# Fitting a minibinder to 3-hydroxybutyryl-CoA dehydrogenase

How do you grip a surface that is partly oily and partly polar? Nonpolar side chains gain from being covered, while polar ones must be repaid for the water they lose. That was the problem on 3-hydroxybutyryl-CoA dehydrogenase, where our site mixed leucines, alanines and methionines with hydroxyls, amides and positive charge. Every structure and every change in binding here came from computation, and none from experiment.

Here is the target: MHSKLPRLLGVLGAGQMGAGIAQLAAMKGLDVILCDMHSAAVERSIAATNRSLSKMVSKQQLTQEQADSAFSRIRRVTDMQVLGQADFVVEAINECETSKKAAFLLLDRIMKPEAMLASNTSSISITRLAAVTRQPHRVIGMHYMNPVVTMKLVELIRGIATSEETFNTAQELAQFLGKETCISQDRPGFIVNRVLMPMINEAFYTLMEGVGSAEDIDRGMKLGTNQPMGPLQLADFIGLDTCLSIMRVLHSGTGDSKYRPCPLLVQYVDAGWLGNKVYKGVFDYPKPAC

And here is the starting binder, 90 residues long: MKIITKEQVVEAFELVKELAKDQGDEEAADVLEDLLDELLDDDDDDYYDEDSDENFKEARQYLVAFGKLYAKNASPEKQALFRRFLEILR

Backbone model:
Amino acid sequence: MHSKLPRLLGVLGAGQMGAGIAQLAAMKGLDVILCDMHSAAVERSIAATNRSLSKMVSKQQLTQEQADSAFSRIRRVTDMQVLGQADFVVEAINECETSKKAAFLLLDRIMKPEAMLASNTSSISITRLAAVTRQPHRVIGMHYMNPVVTMKLVELIRGIATSEETFNTAQELAQFLGKETCISQDRPGFIVNRVLMPMINEAFYTLMEGVGSAEDIDRGMKLGTNQPMGPLQLADFIGLDTCLSIMRVLHSGTGDSKYRPCPLLVQYVDAGWLGNKVYKGVFDYPKPAC
Amino acid sequence: MKIITKEQVVEAFELVKELAKDQGDEEAADVLEDLLDELLDDDDDDYYDEDSDENFKEARQYLVAFGKLYAKNASPEKQALFRRFLEILR
């Protein structure tokens, strides 16, 4: 058994998740290429990483020297050809299957034959993404949780062709990044969303049907199960639009009406009541003074 | 403000699909076809505004990335045509 830790990690997509994955890897000492073909996304990621590292320094979680070193390990590019140098690439672009297939095919043509590909997808079949590559055994899902730097879990999703070597490398990478893993088969919602989102959806049905107030539903679940946050507040924290999107993936992916999104959830999203991020969801949230 | 017609977009996709096919990469041609089909299905307009059409921006960047990959080995005539499409699509 040999360590197969990548020497150079690539991240495709400089949005919130991709920038977080790149920052985490750099903080742990890996050299990183962060690529987004939109230059504005790359520039936003620079600012976001600087803010995040500065905040960690002010909280004494990092020294300034550690923050500077982490920042310097991230090479930011807009040309996907540069990812050809990476030993392992995590794809974290927008959750669109056609786009992810295009990205995977391009990466397969650009990268070294021995390099490995992962997707941060929360909903798209790893088996289908692997099928557009010439080496599907080198493709795996690595589903990070938001916020990437602080959340302890990475879900590892094996497609039907994913090799033991690819799985072992991804597991070692996740562990090196300080993450615990759980192993999922390539099915809708993987583990966490497959269990959590139906619970949230049922909380919306409980609210819609008048079984209890939003406050009582959340208090009941928080205290009755010893969970840190009730399901409706958790939904507001995740974003009601995100919850709805995931329920739709489960509904269409399984073909089972038990995953039909609650009409009240749909109504909240239609109204633009998306949760904490817009200061209104199931609950109201105070806007920062500004 | 740059306005790009559907015909210009289709022509650029067909060129890059042809380049991929000429180099034996049928899978890339299929993916390019899927990208084009999705773009055309979601849009009733005859034109694209590069600043406001997110679906077009997404498809454009993949078209450019695929084109750069295959143009390297294309004939000088097709390389020149691709460069012309790059200028139109910028």

At the start, the binder's second and third helices lay against the target helix carrying T98, A102, L105, L106 and R109. The binder's V31, L35, Y62, F66 and L69 supplied much of the packing, and its loop residue D25 paired with the target's R109. At each step, a script mutated the best design so far, which we'll call the parent.

## 1. E38T

We began with E38T, in the binder's second helix, and it scored level with the parent. The glutamate had rested against the target's T98 and hydrogen-bonded to it, whereas the shorter threonine only grazed it. That bond apparently added little, perhaps because water could serve both partners equally well. We kept the glutamate.

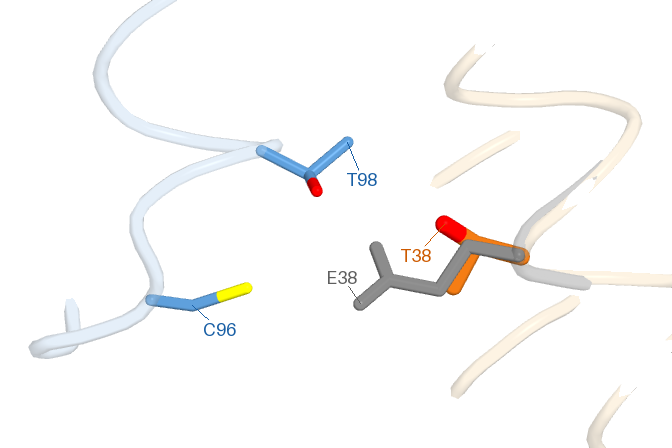
E38T beside the target's C96 and T98, with the old side chain in gray, the new one in orange and target residues in blue. Each close-up shows one of several predicted models, with close polar atoms joined by dashes; the text goes by what most predictions agree on, which may be fewer bonds.

## 2. L69Y

L69Y, in the third helix, was predicted to improve binding. Leucine had touched the target's R109. Tyrosine lay against L106, R109 and I110 and hydrogen-bonded to the backbone of R109, although the binder's Y62 and A65 lost contact with L106.

Why might tyrosine suit this spot? Its ring can cover nonpolar carbon, including the stem of an arginine, while its hydroxyl can reach a polar partner. This design became the parent.

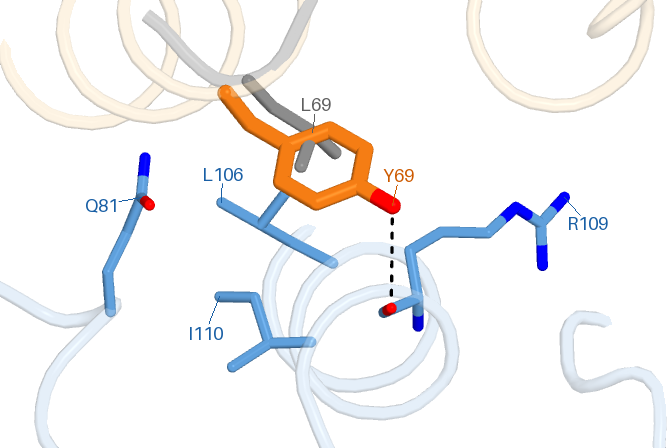
L69Y among the target's Q81, L106, R109 and I110.

## 3. Y69N

At the same position, Y69N scored below the parent. Asparagine still touched the target's L106 and found a hydrogen bond to Q81, but it gave up I110 and R109, backbone bond included. A small amide was probably poor compensation for a broad ring, so tyrosine stayed.

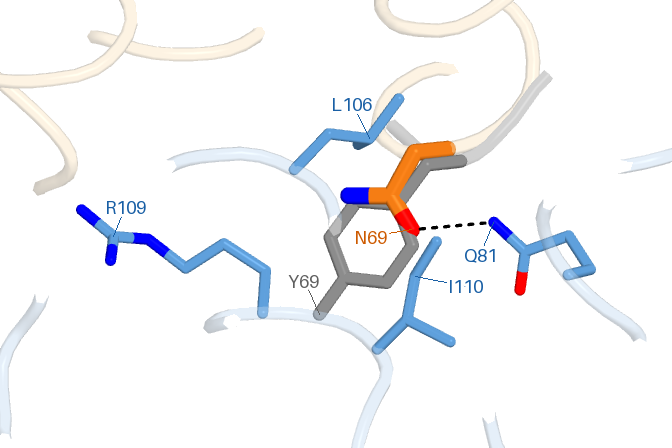
Y69N with the target's Q81, L106, R109 and I110.

## 4. Y62R and Y69M

Together, Y62R and Y69M in the third helix scored far below the parent. Y62 had sat against the target's M37, A102 and A103, and Y69 against L106, R109 and I110. The double mutant could not be placed reliably on the target, so we had no new contacts to read.

Arginine may have brought a charge into nonpolar surroundings, and methionine lacks tyrosine's ring and hydroxyl. Either or both could have been responsible, and neither was kept.

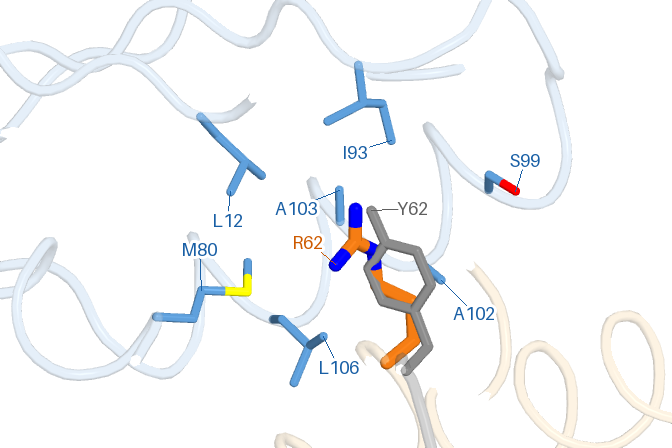
Y62R with the target's L12, M80, I93, S99, A102, A103 and L106.

## 5. D43T

With D43T, predicted binding was essentially unchanged. Neither side chain at this binder loop position made lasting contact with the target, which presumably explains why removing the charge mattered so little. The parent stood.

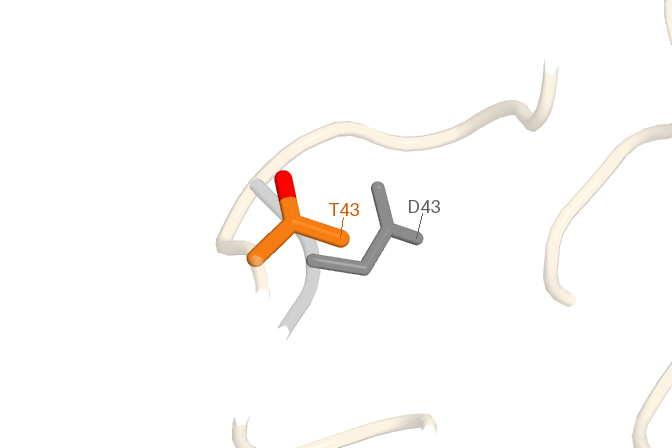
D43T, with no target residue near enough to be drawn.

## 6. Y62L

Next came Y62L, which scored above the parent. Leucine kept the tyrosine's contacts with the target's M37 and A103 and exchanged A102 for S99. Nearby, the binder's E58 gained packing and a hydrogen bond with the target's N94, and the binder's A65 met the target's M80.

A smaller side chain that was still nonpolar may have let the third helix settle more snugly, so the benefit may have come partly through its neighbours. We carried L62 forward alongside Y69.

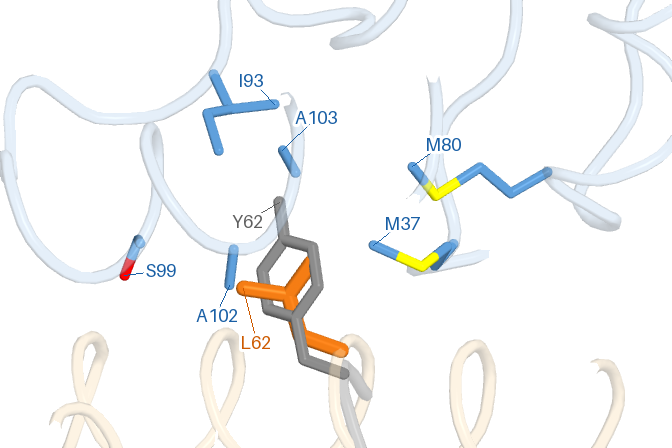
Y62L among the target's M37, M80, I93, S99, A102 and A103.

## 7. D34A

D34A, in the second helix, scored about the same as the parent. Aspartate had merely brushed the target's T98, and so did alanine. There seemed to be little interaction to lose, and the mutation was set aside.

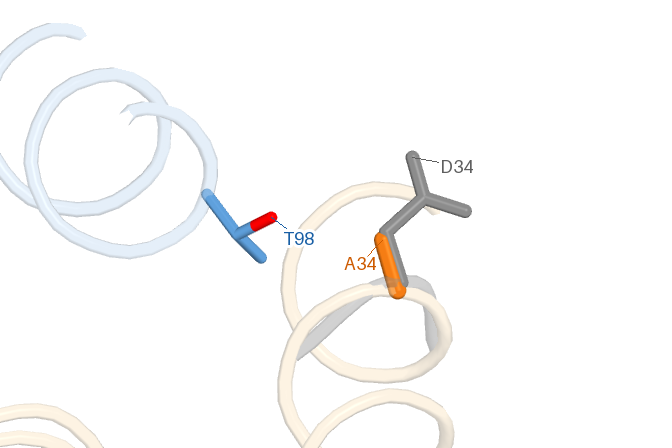
D34A near the target's T98.

## 8. D25G

The loop mutation D25G was predicted to impair binding. In the parent, this aspartate formed salt bridges with the target's R109 and R134. Glycine held on to nothing, and the binder's E58 also lost its packing against the target's N94 and S99.

A carboxylate complements those arginines well, and losing it was the likely cost, though glycine may also have loosened the loop. We retained D25.

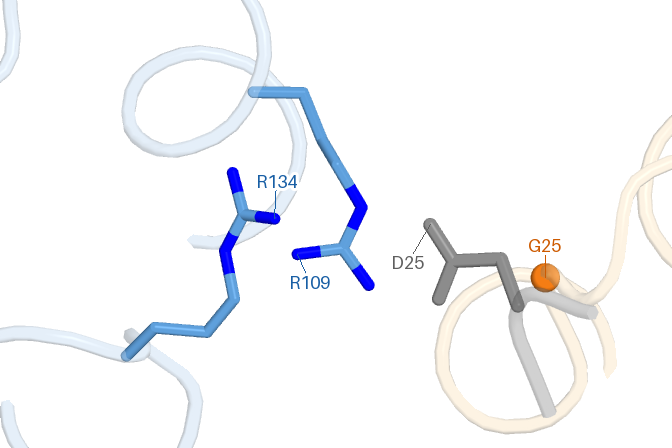
D25G with the target's R109 and R134.

## 9. E27G

E27G, early in the second helix, made no appreciable difference to predicted binding. The glutamate's salt bridge with the target's R109 disappeared, leaving glycine in faint contact with L105.

So two acids that paired with the same arginine were not equally valuable. Perhaps D25 already satisfied R109 well enough. The parent remained as it was.

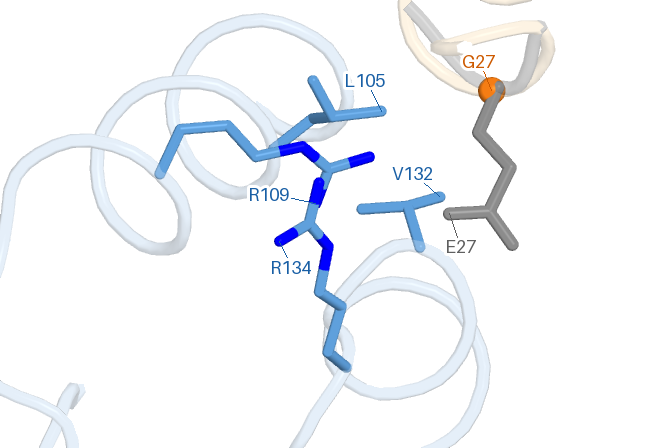
E27G near the target's L105, R109, V132 and R134.

## 10. K72T

In the third helix, K72T scored on a par with the parent. Lysine had hydrogen-bonded to the target's Q81, while threonine made no persistent contact. Holding a long, flexible side chain still can cost about as much as its bond returns, which may have been the case here. We did not adopt the mutation.

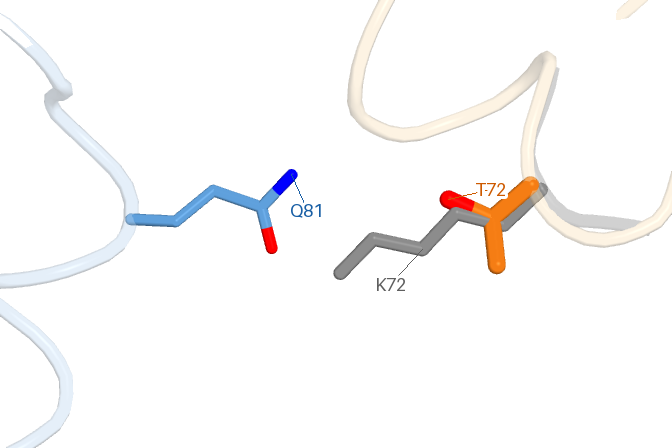
K72T near the target's Q81.

## 11. V31I

Predicted binding held steady with V31I, in the second helix. Both residues nestled against the target's A102 and L105, so the extra carbon found no new partner, and the binder's A65 slipped away from the target's M80. Either branched side chain seemed adequate for this patch, and valine stayed.

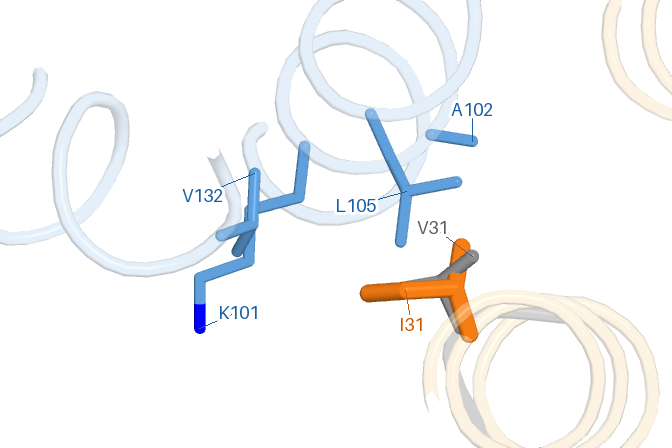
V31I beside the target's K101, A102, L105 and V132.

## 12. K57Q and Q61G

The pair K57Q and Q61G, both in the third helix, was predicted to improve binding. Lysine at 57 had hardly reached the target's H38, whereas glutamine packed against it. At 61, the old glutamine had contacted the target's M37 and H38, and glycine just skimmed M37.

In effect, contact with H38 moved one turn along the binder's helix. A neutral amide may have suited the histidine better than lysine did, or glycine may have relieved crowding. Neither mutation was tested alone, so we could not divide the credit. Both entered the parent.

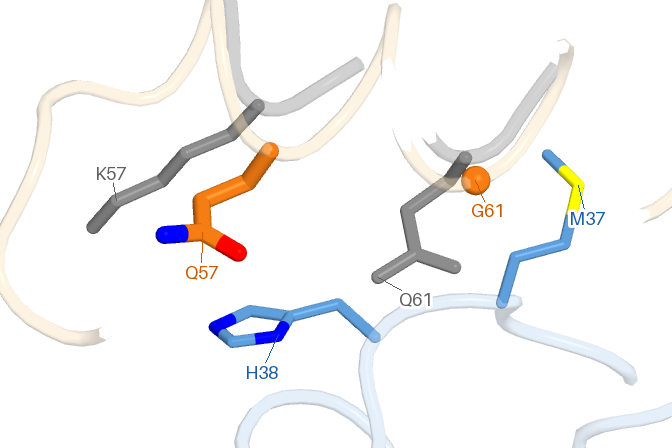
K57Q and Q61G with the target's M37 and H38.

## 13. V9I and A65S

Combining V9I in the first helix with A65S in the third left the design scoring much like its parent. Position 9 stayed clear of the target with either residue, and serine touched the target's M80 as alanine had. The binder's E58 gained a hydrogen bond to the backbone of the target's N94, with no evident benefit. Neither mutation was carried forward.

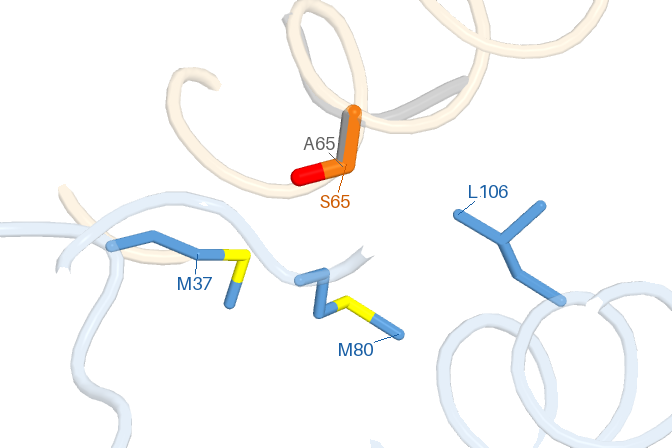
A65S among the target's M37, M80 and L106.

## 14. A65S

On its own, A65S also scored level with the parent. Serine again preserved the contact with the target's M80, suggesting that a small side chain served here with or without a hydroxyl. It also made it unlikely that the previous step had hidden two opposing effects. We kept alanine.

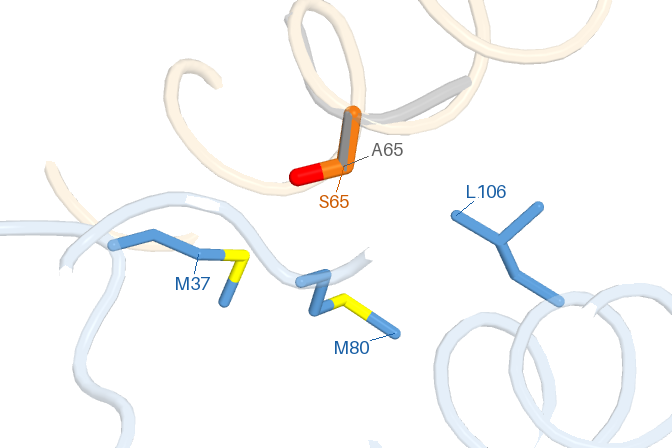
A65S alone, with the target's M37, M80 and L106.

## 15. D37N

D37N, in the binder's second helix, was predicted neither to improve nor to impair binding. Neither acid nor amide engaged the target consistently, so the charge presumably had little to act on. The parent was retained.

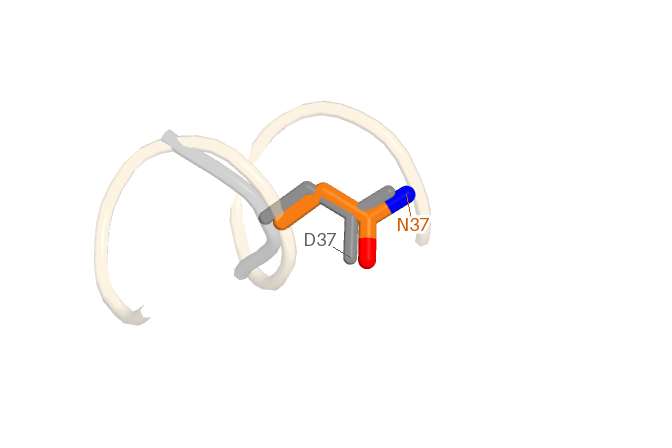
D37N, with no target residue close enough to be drawn.

## What this target wants

The best design was the one from step 12, carrying K57Q, Q61G, Y62L and L69Y. It scored far above the start, and its interface was predicted with confidence.

Here is its sequence: MKIITKEQVVEAFELVKELAKDQGDEEAADVLEDLLDELLDDDDDDYYDEDSDENFQEARGLLVAFGKYYAKNASPEKQALFRRFLEILR

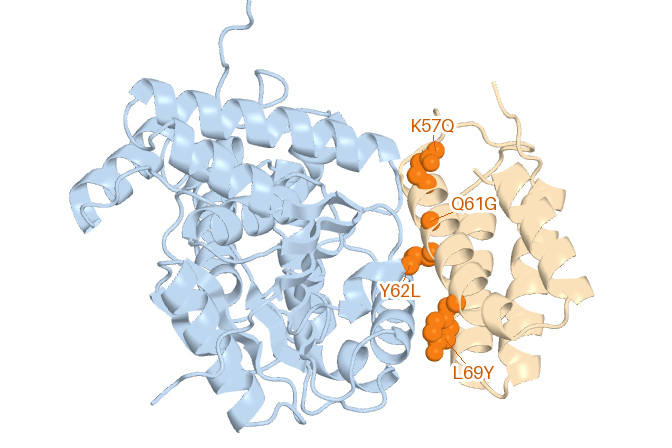
The final complex, with the target in pale blue, the binder in pale orange and side chains that differ from the start as orange spheres.

The predictions favored a nonpolar centre with a few well-placed polar groups. On the binder, that meant tyrosine at 69, spanning the target's L106, R109 and I110, and leucine at 62, against M37, S99 and A103. It also meant aspartate at binder position 25, facing R109, and Q57 with G61 as a pair beside the target's H38.

Around them, the binder's position 31 accepted valine or isoleucine, and 65 accepted alanine or serine. The binder's F66 covered the target's A102, L105 and L106, while L35 met T98 and E58 met N94, but those three binder residues were never varied. The polar contacts of the binder's E27, E38 and K72 each appeared dispensable.

What should you avoid? The predictions argued against a small amide at 69, glycine at 25, and above all arginine at 62 combined with methionine at 69. They favored side chains that matched the shape and charge of their patch, and an extra hydrogen bond alone was no assurance of a better design.